Side-chain replacements in a minibinder against a Symbiobacterium thermophilum cupin domain

A loop cysteine, followed closely by a glutamate and a tryptophan, marks the site studied here on the cupin type-2 domain-containing protein of Symbiobacterium thermophilum. The binder is a 92-residue minibinder. All structures and binding outcomes below are computed predictions, and none has been measured in an experiment.

Target sequence: MQVQLIRSPKPTADGVSVEMIHSCQDMRVLLIQLSPGGEVPLATSSSSVSLQVVSGRCELVAGCEWVAAAAGTIWFYPPGEPFGVRATGEPATVLATYAPRP

Starting binder sequence: NDPNRVIVRLGGQLVEVTRQQAIDLIKWYAKLIRKFIQAKRRGDRRRARRAREMLRQVERVLLSIFRQARRNARFQRLRRIFLRLRRFYRQQ

Structure prediction before any mutation:
Amino acid sequence: MQVQLIRSPKPTADGVSVEMIHSCQDMRVLLIQLSPGGEVPLATSSSSVSLQVVSGRCELVAGCEWVAAAAGTIWFYPPGEPFGVRATGEPATVLATYAPRP
Amino acid sequence: NDPNRVIVRLGGQLVEVTRQQAIDLIKWYAKLIRKFIQAKRRGDRRRARRAREMLRQVERVLLSIFRQARRNARFQRLRRIFLRLRRFYRQQ
């Protein structure tokens, strides 16, 4: 069992910070920090993906639209389904989990 | 070196992109075009605008991948497929 404390990272010049905070055969977990206007490129995965908004507000991809999401929201994407996250007016922290490790 | 994988810079991050991921993005682009056409036919300007915005975003990602994968013949074949879809979309 491992325990991780999510710390606020320093802002980057690109408005996005991605840190791998856990990876094993069965899963990979990324911590995504977004400044306003920051965006993670649209992607797909061979794994199932979840995006959990830990703090702030952002937009997540739902099919063919960007949909607003706030802290306490978790979204699930089956393999092959496009996903993405972007911050608009405020910073956001998003936890991305892949199962299995991609 | 796996010819079905490229490492590219997207949004300031180095990422590995597989041929299958690029194919999935192209399929999504085609699906978005259909959604756009359906919204236009129904007079649903809001949905058409949202589809157009997403189409622009997917296009940006795919073009960035293909620009960085110029020496990868398998990815350049996918680029040609994507460009045909984009030409069709732009005529709509």

In the starting model, the binder's first two helices meet at the target's Cys64. Helix 1 also reaches along the target loop carrying Leu42 and Thr44, while helix 2 faces the target's Glu65, Trp66 and Arg86. Each variant is built on, and compared with, the best design so far, called the parent. Replacements always refer to binder residues.

1. The predicted binding call for M54F is essentially no change. Met54, in helix 2, lies against the target's Val61, Cys64, Glu65 and Trp66. Phenylalanine keeps these neighbours and also reaches the target's Leu42. The patch appears to accept either a flexible or an aromatic hydrophobic side chain, with no evident return on the extra bulk. The parent retains methionine.

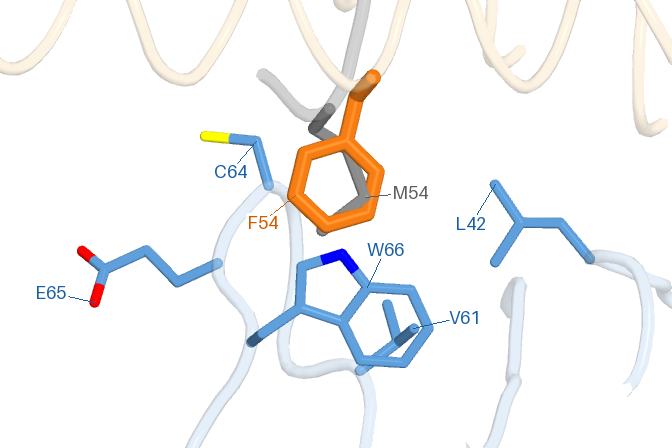
M54F is shown with target Leu42, Val61, Cys64, Glu65 and Trp66, with the old side chain in gray, the new one in orange and target residues in blue. Only one of the repeated predictions is pictured each time, with dashes for its possible hydrogen bonds; some don't hold up in repeat predictions, and the text doesn't count them.

2. The D24Q form of the binder is predicted to grip the target less tightly. Asp24, in helix 1, rests against the target's Thr44. The glutamine variant cannot be placed reliably on the target, so its contacts are unknown. A short carboxylate may suit the threonine and its hydroxyl better than a longer, neutral amide does. Asp24 stays.

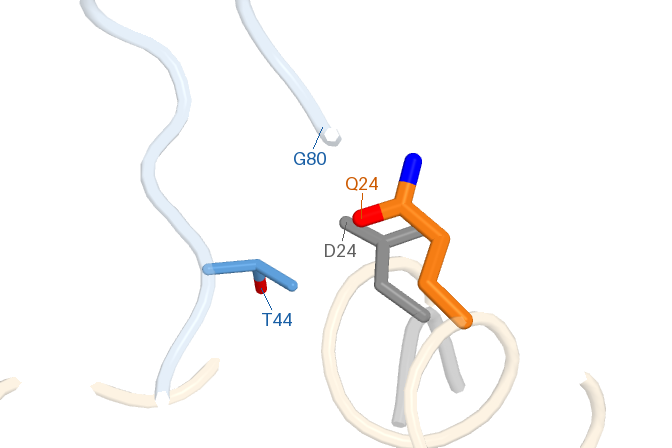
D24Q is shown with target Thr44 and Gly80.

3. Should R47W be adopted, the target is expected to be held more weakly. Arg47, in helix 2, forms a salt bridge with the target's Glu65, and the tryptophan variant yields no dependable model of the complex. An indole ring cannot pair with a carboxylate as a positive side chain does, which makes the missing charge a likely cause. The replacement is not kept.

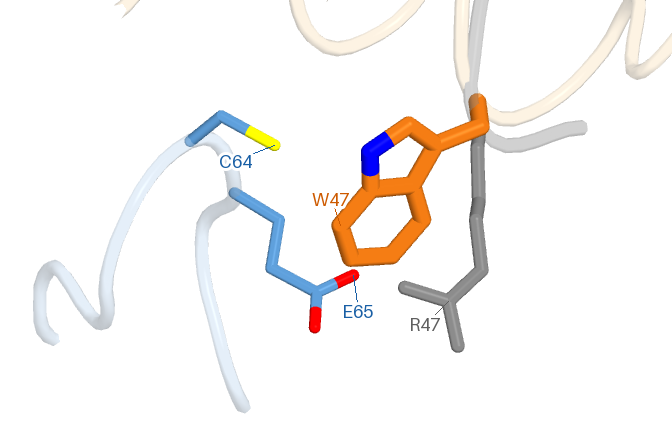
R47W is shown with target Cys64 and Glu65.

4. For L25I + W28I, the prediction is a large regression from the parent. Both positions are in helix 1. Leu25 only grazes the target's Leu42, Ala43 and Thr44, whereas Trp28 sits on the target's Leu42, Val61 and Pro82 and hydrogen-bonds to the Gly63 backbone. The variant's placement is uncertain. Losing the broad ring could matter, as could adding β-branched side chains to a helix, but the two replacements cannot be judged separately. Both are discarded.

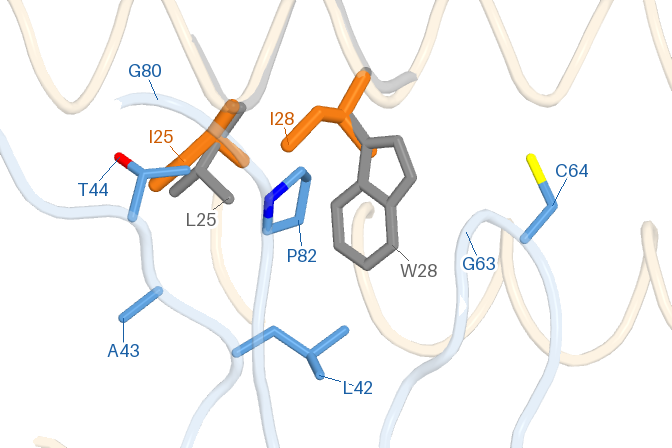
L25I + W28I is overlaid on the parent's pose, with target Leu42, Ala43, Thr44, Gly63, Cys64, Gly80 and Pro82.

5. With G11K + V61I, the bottom line is that predicted binding is about the same. The binder's loop residue Gly11 lightly touches the target's Pro41, and lysine packs against that proline. In helix 2, the binder's Val61 brushes the target's Pro41 and Leu42, and isoleucine settles onto Leu42. Fuller contact at these two positions brings no net benefit, and the parent is unchanged.

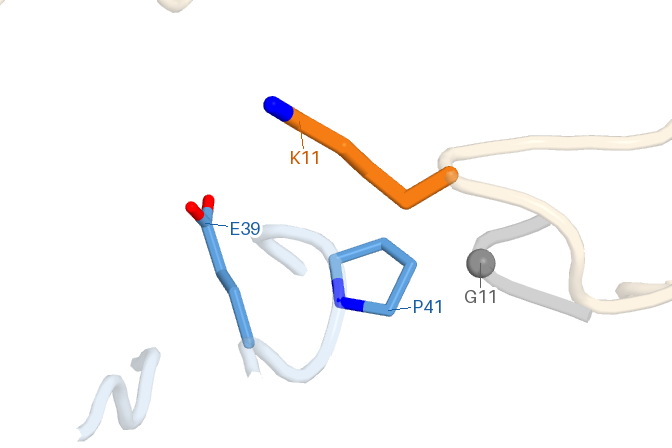
G11K is shown with target Glu39 and Pro41.

6. Relative to the parent, L25I + E53L sharply reduces predicted binding. Leu25 makes only light contact with the target loop from Leu42 to Thr44, and Glu53, in helix 2, pairs with the target's Arg86. No trustworthy binding geometry emerges for the variant. Leucine cannot form that salt bridge, but L25I is shared with variant 4, so position 25 is also a suspect. Neither replacement is retained.

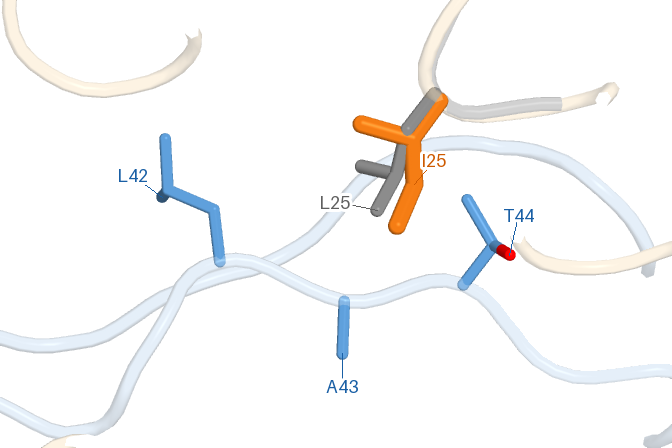
L25I is overlaid on the parent's pose, with target Leu42, Ala43 and Thr44.

7. The computed binding call for L25T + E53P is a large loss. Threonine puts a smaller, polar, β-branched group where Leu25 skims the target. Proline removes the charge facing the target's Arg86 and, lacking a backbone NH, may distort helix 2. The bound arrangement is again unresolved, and either replacement could be responsible. The parent stands.

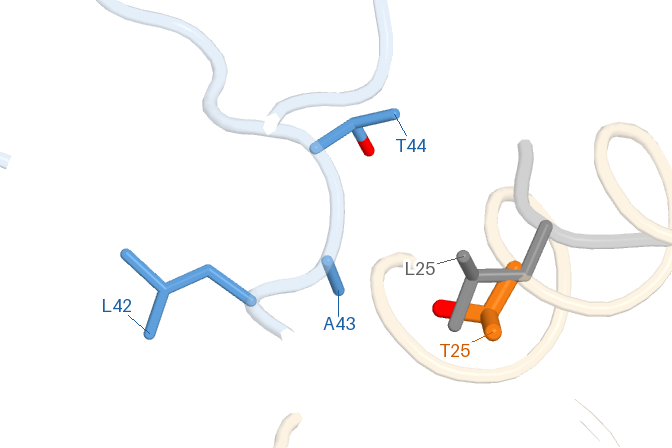
L25T is shown with target Leu42, Ala43 and Thr44.

8. The A51L + Y89F form is modelled as gripping the target more tightly. Ala51, in helix 2, has no persistent contact with the target, and leucine just reaches the target's Cys64. Position 89, in helix 3, makes no lasting contact as either tyrosine or phenylalanine. So small a change at the interface does not readily explain the gain. Better packing within the binder is possible, but neither replacement is tested alone. Both are carried forward in the new parent.

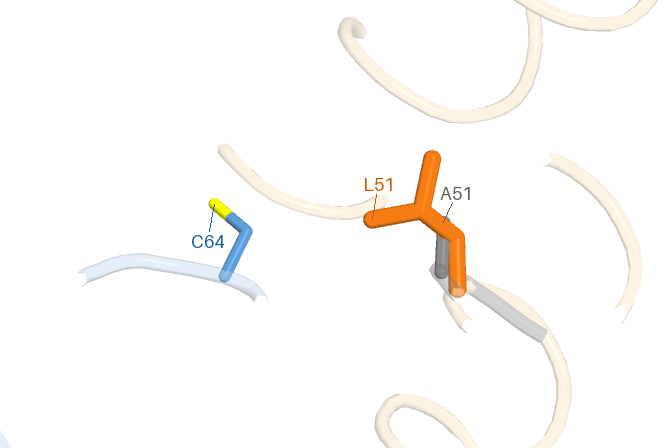
A51L is shown with target Cys64.

9. Should L10E + V58I be adopted, the hold on the target is predicted to weaken. Leu10, in the binder's first strand, lies on the target's Pro41, and Val58, in helix 2, narrowly reaches the target's Leu42. The variant has no well-defined position on the target. A carboxylate is a poor partner for a nonpolar proline ring, although crowding by the larger isoleucine could also contribute. The pair is dropped.

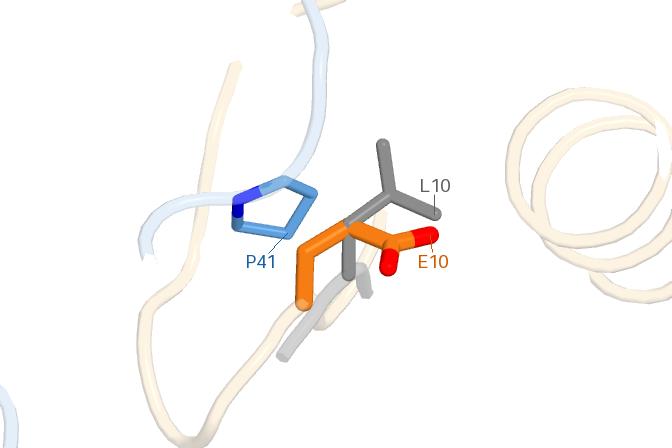
L10E is shown with target Pro41.

10. L32M registers as a predicted regression from the parent. Leu32, in helix 1, presses against the target's Cys64, and the methionine variant cannot be positioned with confidence. Both side chains are hydrophobic, so the result suggests that shape matters here, with compact, branched leucine fitting better than a longer, more flexible chain. Leu32 remains.

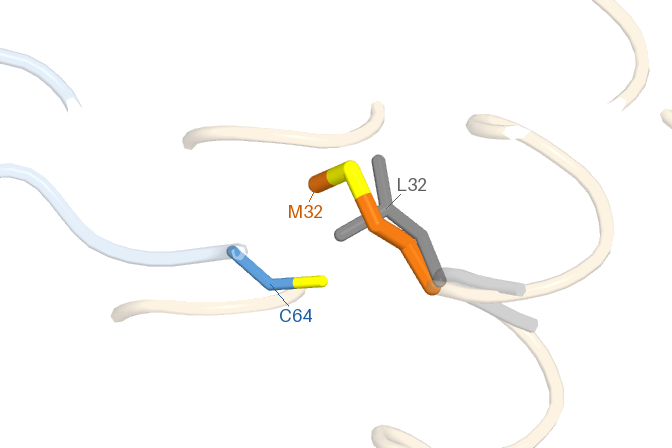
L32M is shown with target Cys64.

11. The bottom line on G12K + D24S is poorer predicted binding. The binder's loop residue Gly12 makes glancing contact with the target's Asp14, and Asp24 sits against the target's Thr44. The model is too uncertain to show whether the new lysine pairs with Asp14. Together with D24Q, the result is consistent with a preference for the carboxylate at position 24, but the loop may also need glycine's backbone freedom. Neither replacement is kept.

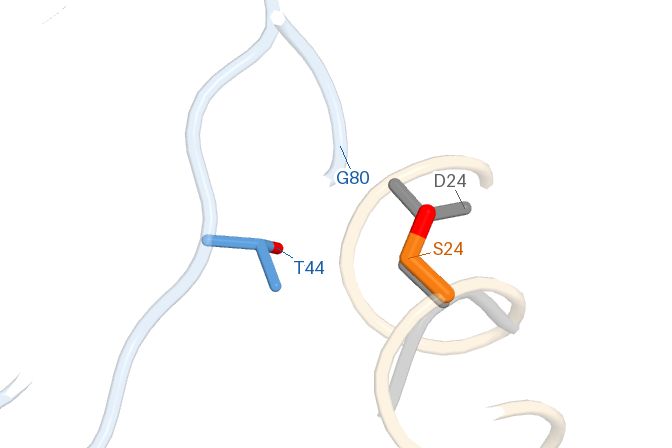
D24S is shown with target Thr44 and Gly80.

12. What K35F + V61L does to predicted binding is reduce it. At position 35 in helix 1, phenylalanine lies against the target's Cys64, as lysine does. Leucine at binder position 61 turns a light touch on the target's Leu42 into full packing. Elsewhere, the binder's Leu51 closes onto Cys64, while its Leu25 loses its packing against the target's Thr44. These contacts do not clearly account for the loss, though as in variant 5, added bulk at Leu42 comes with no net gain. The parent is retained.

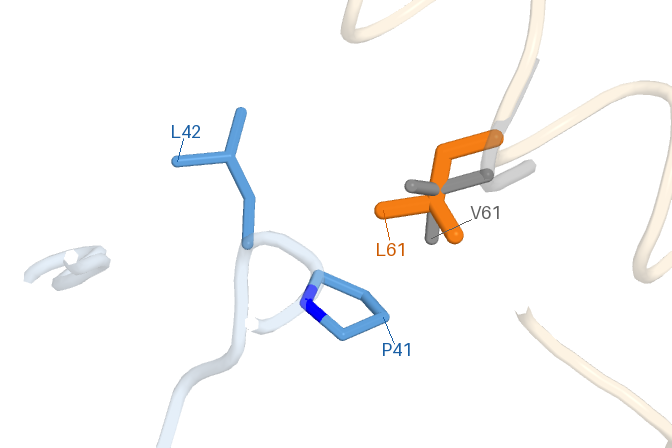
V61L is shown with target Pro41 and Leu42.

13. The predicted binding call for Q57D is a large gain. Gln57, in helix 2, both hydrogen-bonds to and packs against the target's Trp66. Aspartate gives up the packing, keeps the hydrogen bond and adds a salt bridge to the target's Arg86. A short carboxylate that serves both the tryptophan and the arginine is the likely source of the improvement. Elsewhere, the binder's Asp24 gains a hydrogen bond to Thr44, its Arg50 packs on Glu65 and its Leu51 on Cys64, while its Leu25 eases away from Thr44. This variant becomes the parent.

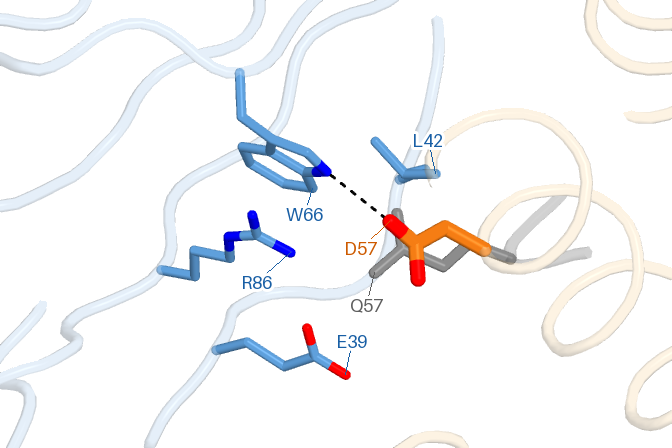
Q57D is shown with target Glu39, Leu42, Trp66 and Arg86.

14. The W28F form is expected to grip the target more tightly. Trp28 covers the target's Leu42, Val61 and Pro82 and donates a hydrogen bond to the Gly63 backbone. Phenylalanine cannot make that bond and instead lies against Gly63, Cys64 and Pro82. The binder's Lys31 also comes onto Cys64, as its Leu51 withdraws. The smaller ring may seat more closely on this loop, and the hydrogen bond appears dispensable. W28F joins the parent.

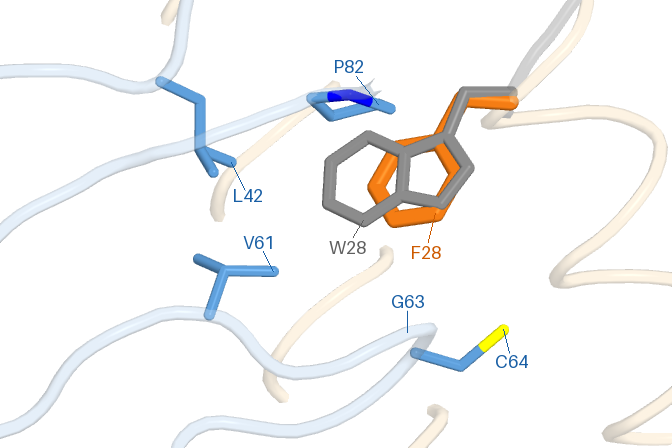
W28F is shown with target Leu42, Val61, Gly63, Cys64 and Pro82.

15. Should L25E be adopted, the target is predicted to be held far more weakly. Leu25 makes only marginal contact with the target's Leu42 and Thr44, yet the glutamate variant has no reliable bound structure. This single replacement shows that the position matters in its own right. Since variants carrying isoleucine or threonine here also fare far worse, albeit with other replacements, leucine's shape and nonpolar character may support helix 1 beside the target loop. Leu25 is kept.

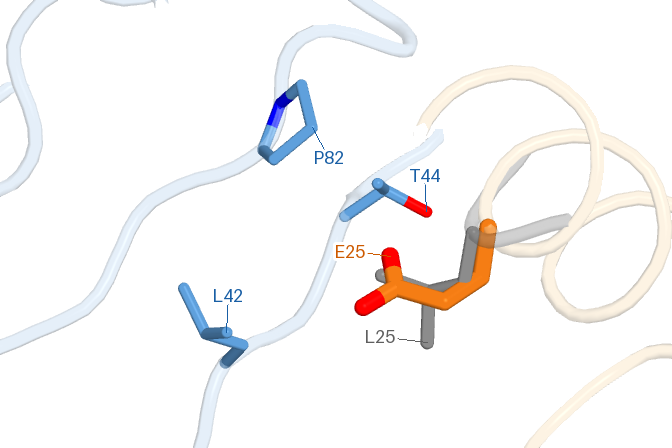
L25E is overlaid on the parent's pose, with target Leu42, Thr44 and Pro82.

16. E53Q registers as essentially no predicted change from the parent. Glu53 forms a salt bridge with the target's Arg86, whereas glutamine makes no sustained contact with the target. The binder's Asp57 also pairs with Arg86 in this parent, which may make the Glu53 bridge redundant. Variants 6 and 7 lack Asp57 and also alter Leu25, so they are not directly comparable. Glu53 stays.

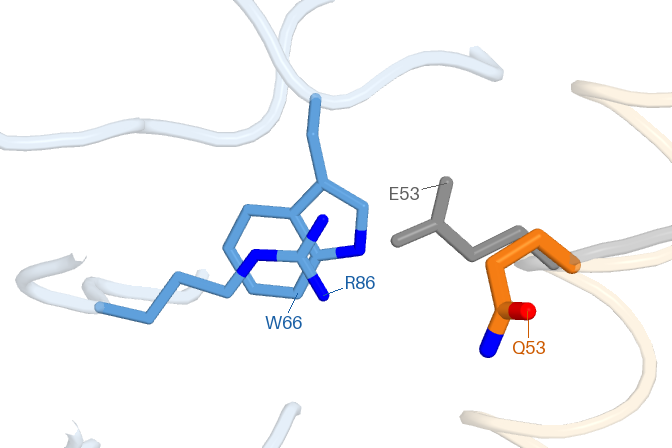
E53Q is shown with target Trp66 and Arg86.

The best design overall is variant 14, which carries W28F + A51L + Q57D + Y89F. Its interface is modelled with confidence, and its predicted binding is far better than that of the starting design.

Final binder sequence: NDPNRVIVRLGGQLVEVTRQQAIDLIKFYAKLIRKFIQAKRRGDRRRARRLREMLRDVERVLLSIFRQARRNARFQRLRRIFLRLRRFFRQQ

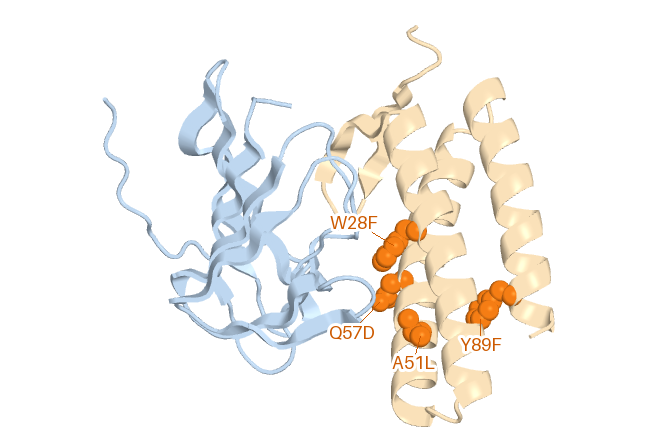
The final complex is shown with the target in pale blue, the binder in pale orange and the side chains that differ from the start as orange spheres.

For this target, the predictions favor close nonpolar packing around Cys64, flanked by matched charges. On the binder, that means phenylalanine at 28, leucine at 32 and methionine or phenylalanine at 54, with Lys31 and Lys35 also lying against the cysteine. Leu51 and Phe89 are supported only as a pair. The clearest preference is for aspartate at binder position 57, between the target's Trp66 and Arg86, and with it present position 53 can be glutamate or glutamine. The target's Glu65 is best met by positive charge, supplied by the binder's Arg47 and Arg50. Beside the target's Thr44, the predictions favor aspartate at 24 and leucine at 25. The final model also has the binder's Gln21 hydrogen-bonded to the Thr44 backbone, its Arg60 paired with Glu39 and its Gln13 against Val18, although these positions are untested.

The predictions argue against replacing Leu25, particularly with a charged residue, and against glutamine at 24, methionine at 32 or an aromatic ring in place of Arg47. They also give no reason to add bulk at binder position 61 simply to make more contact.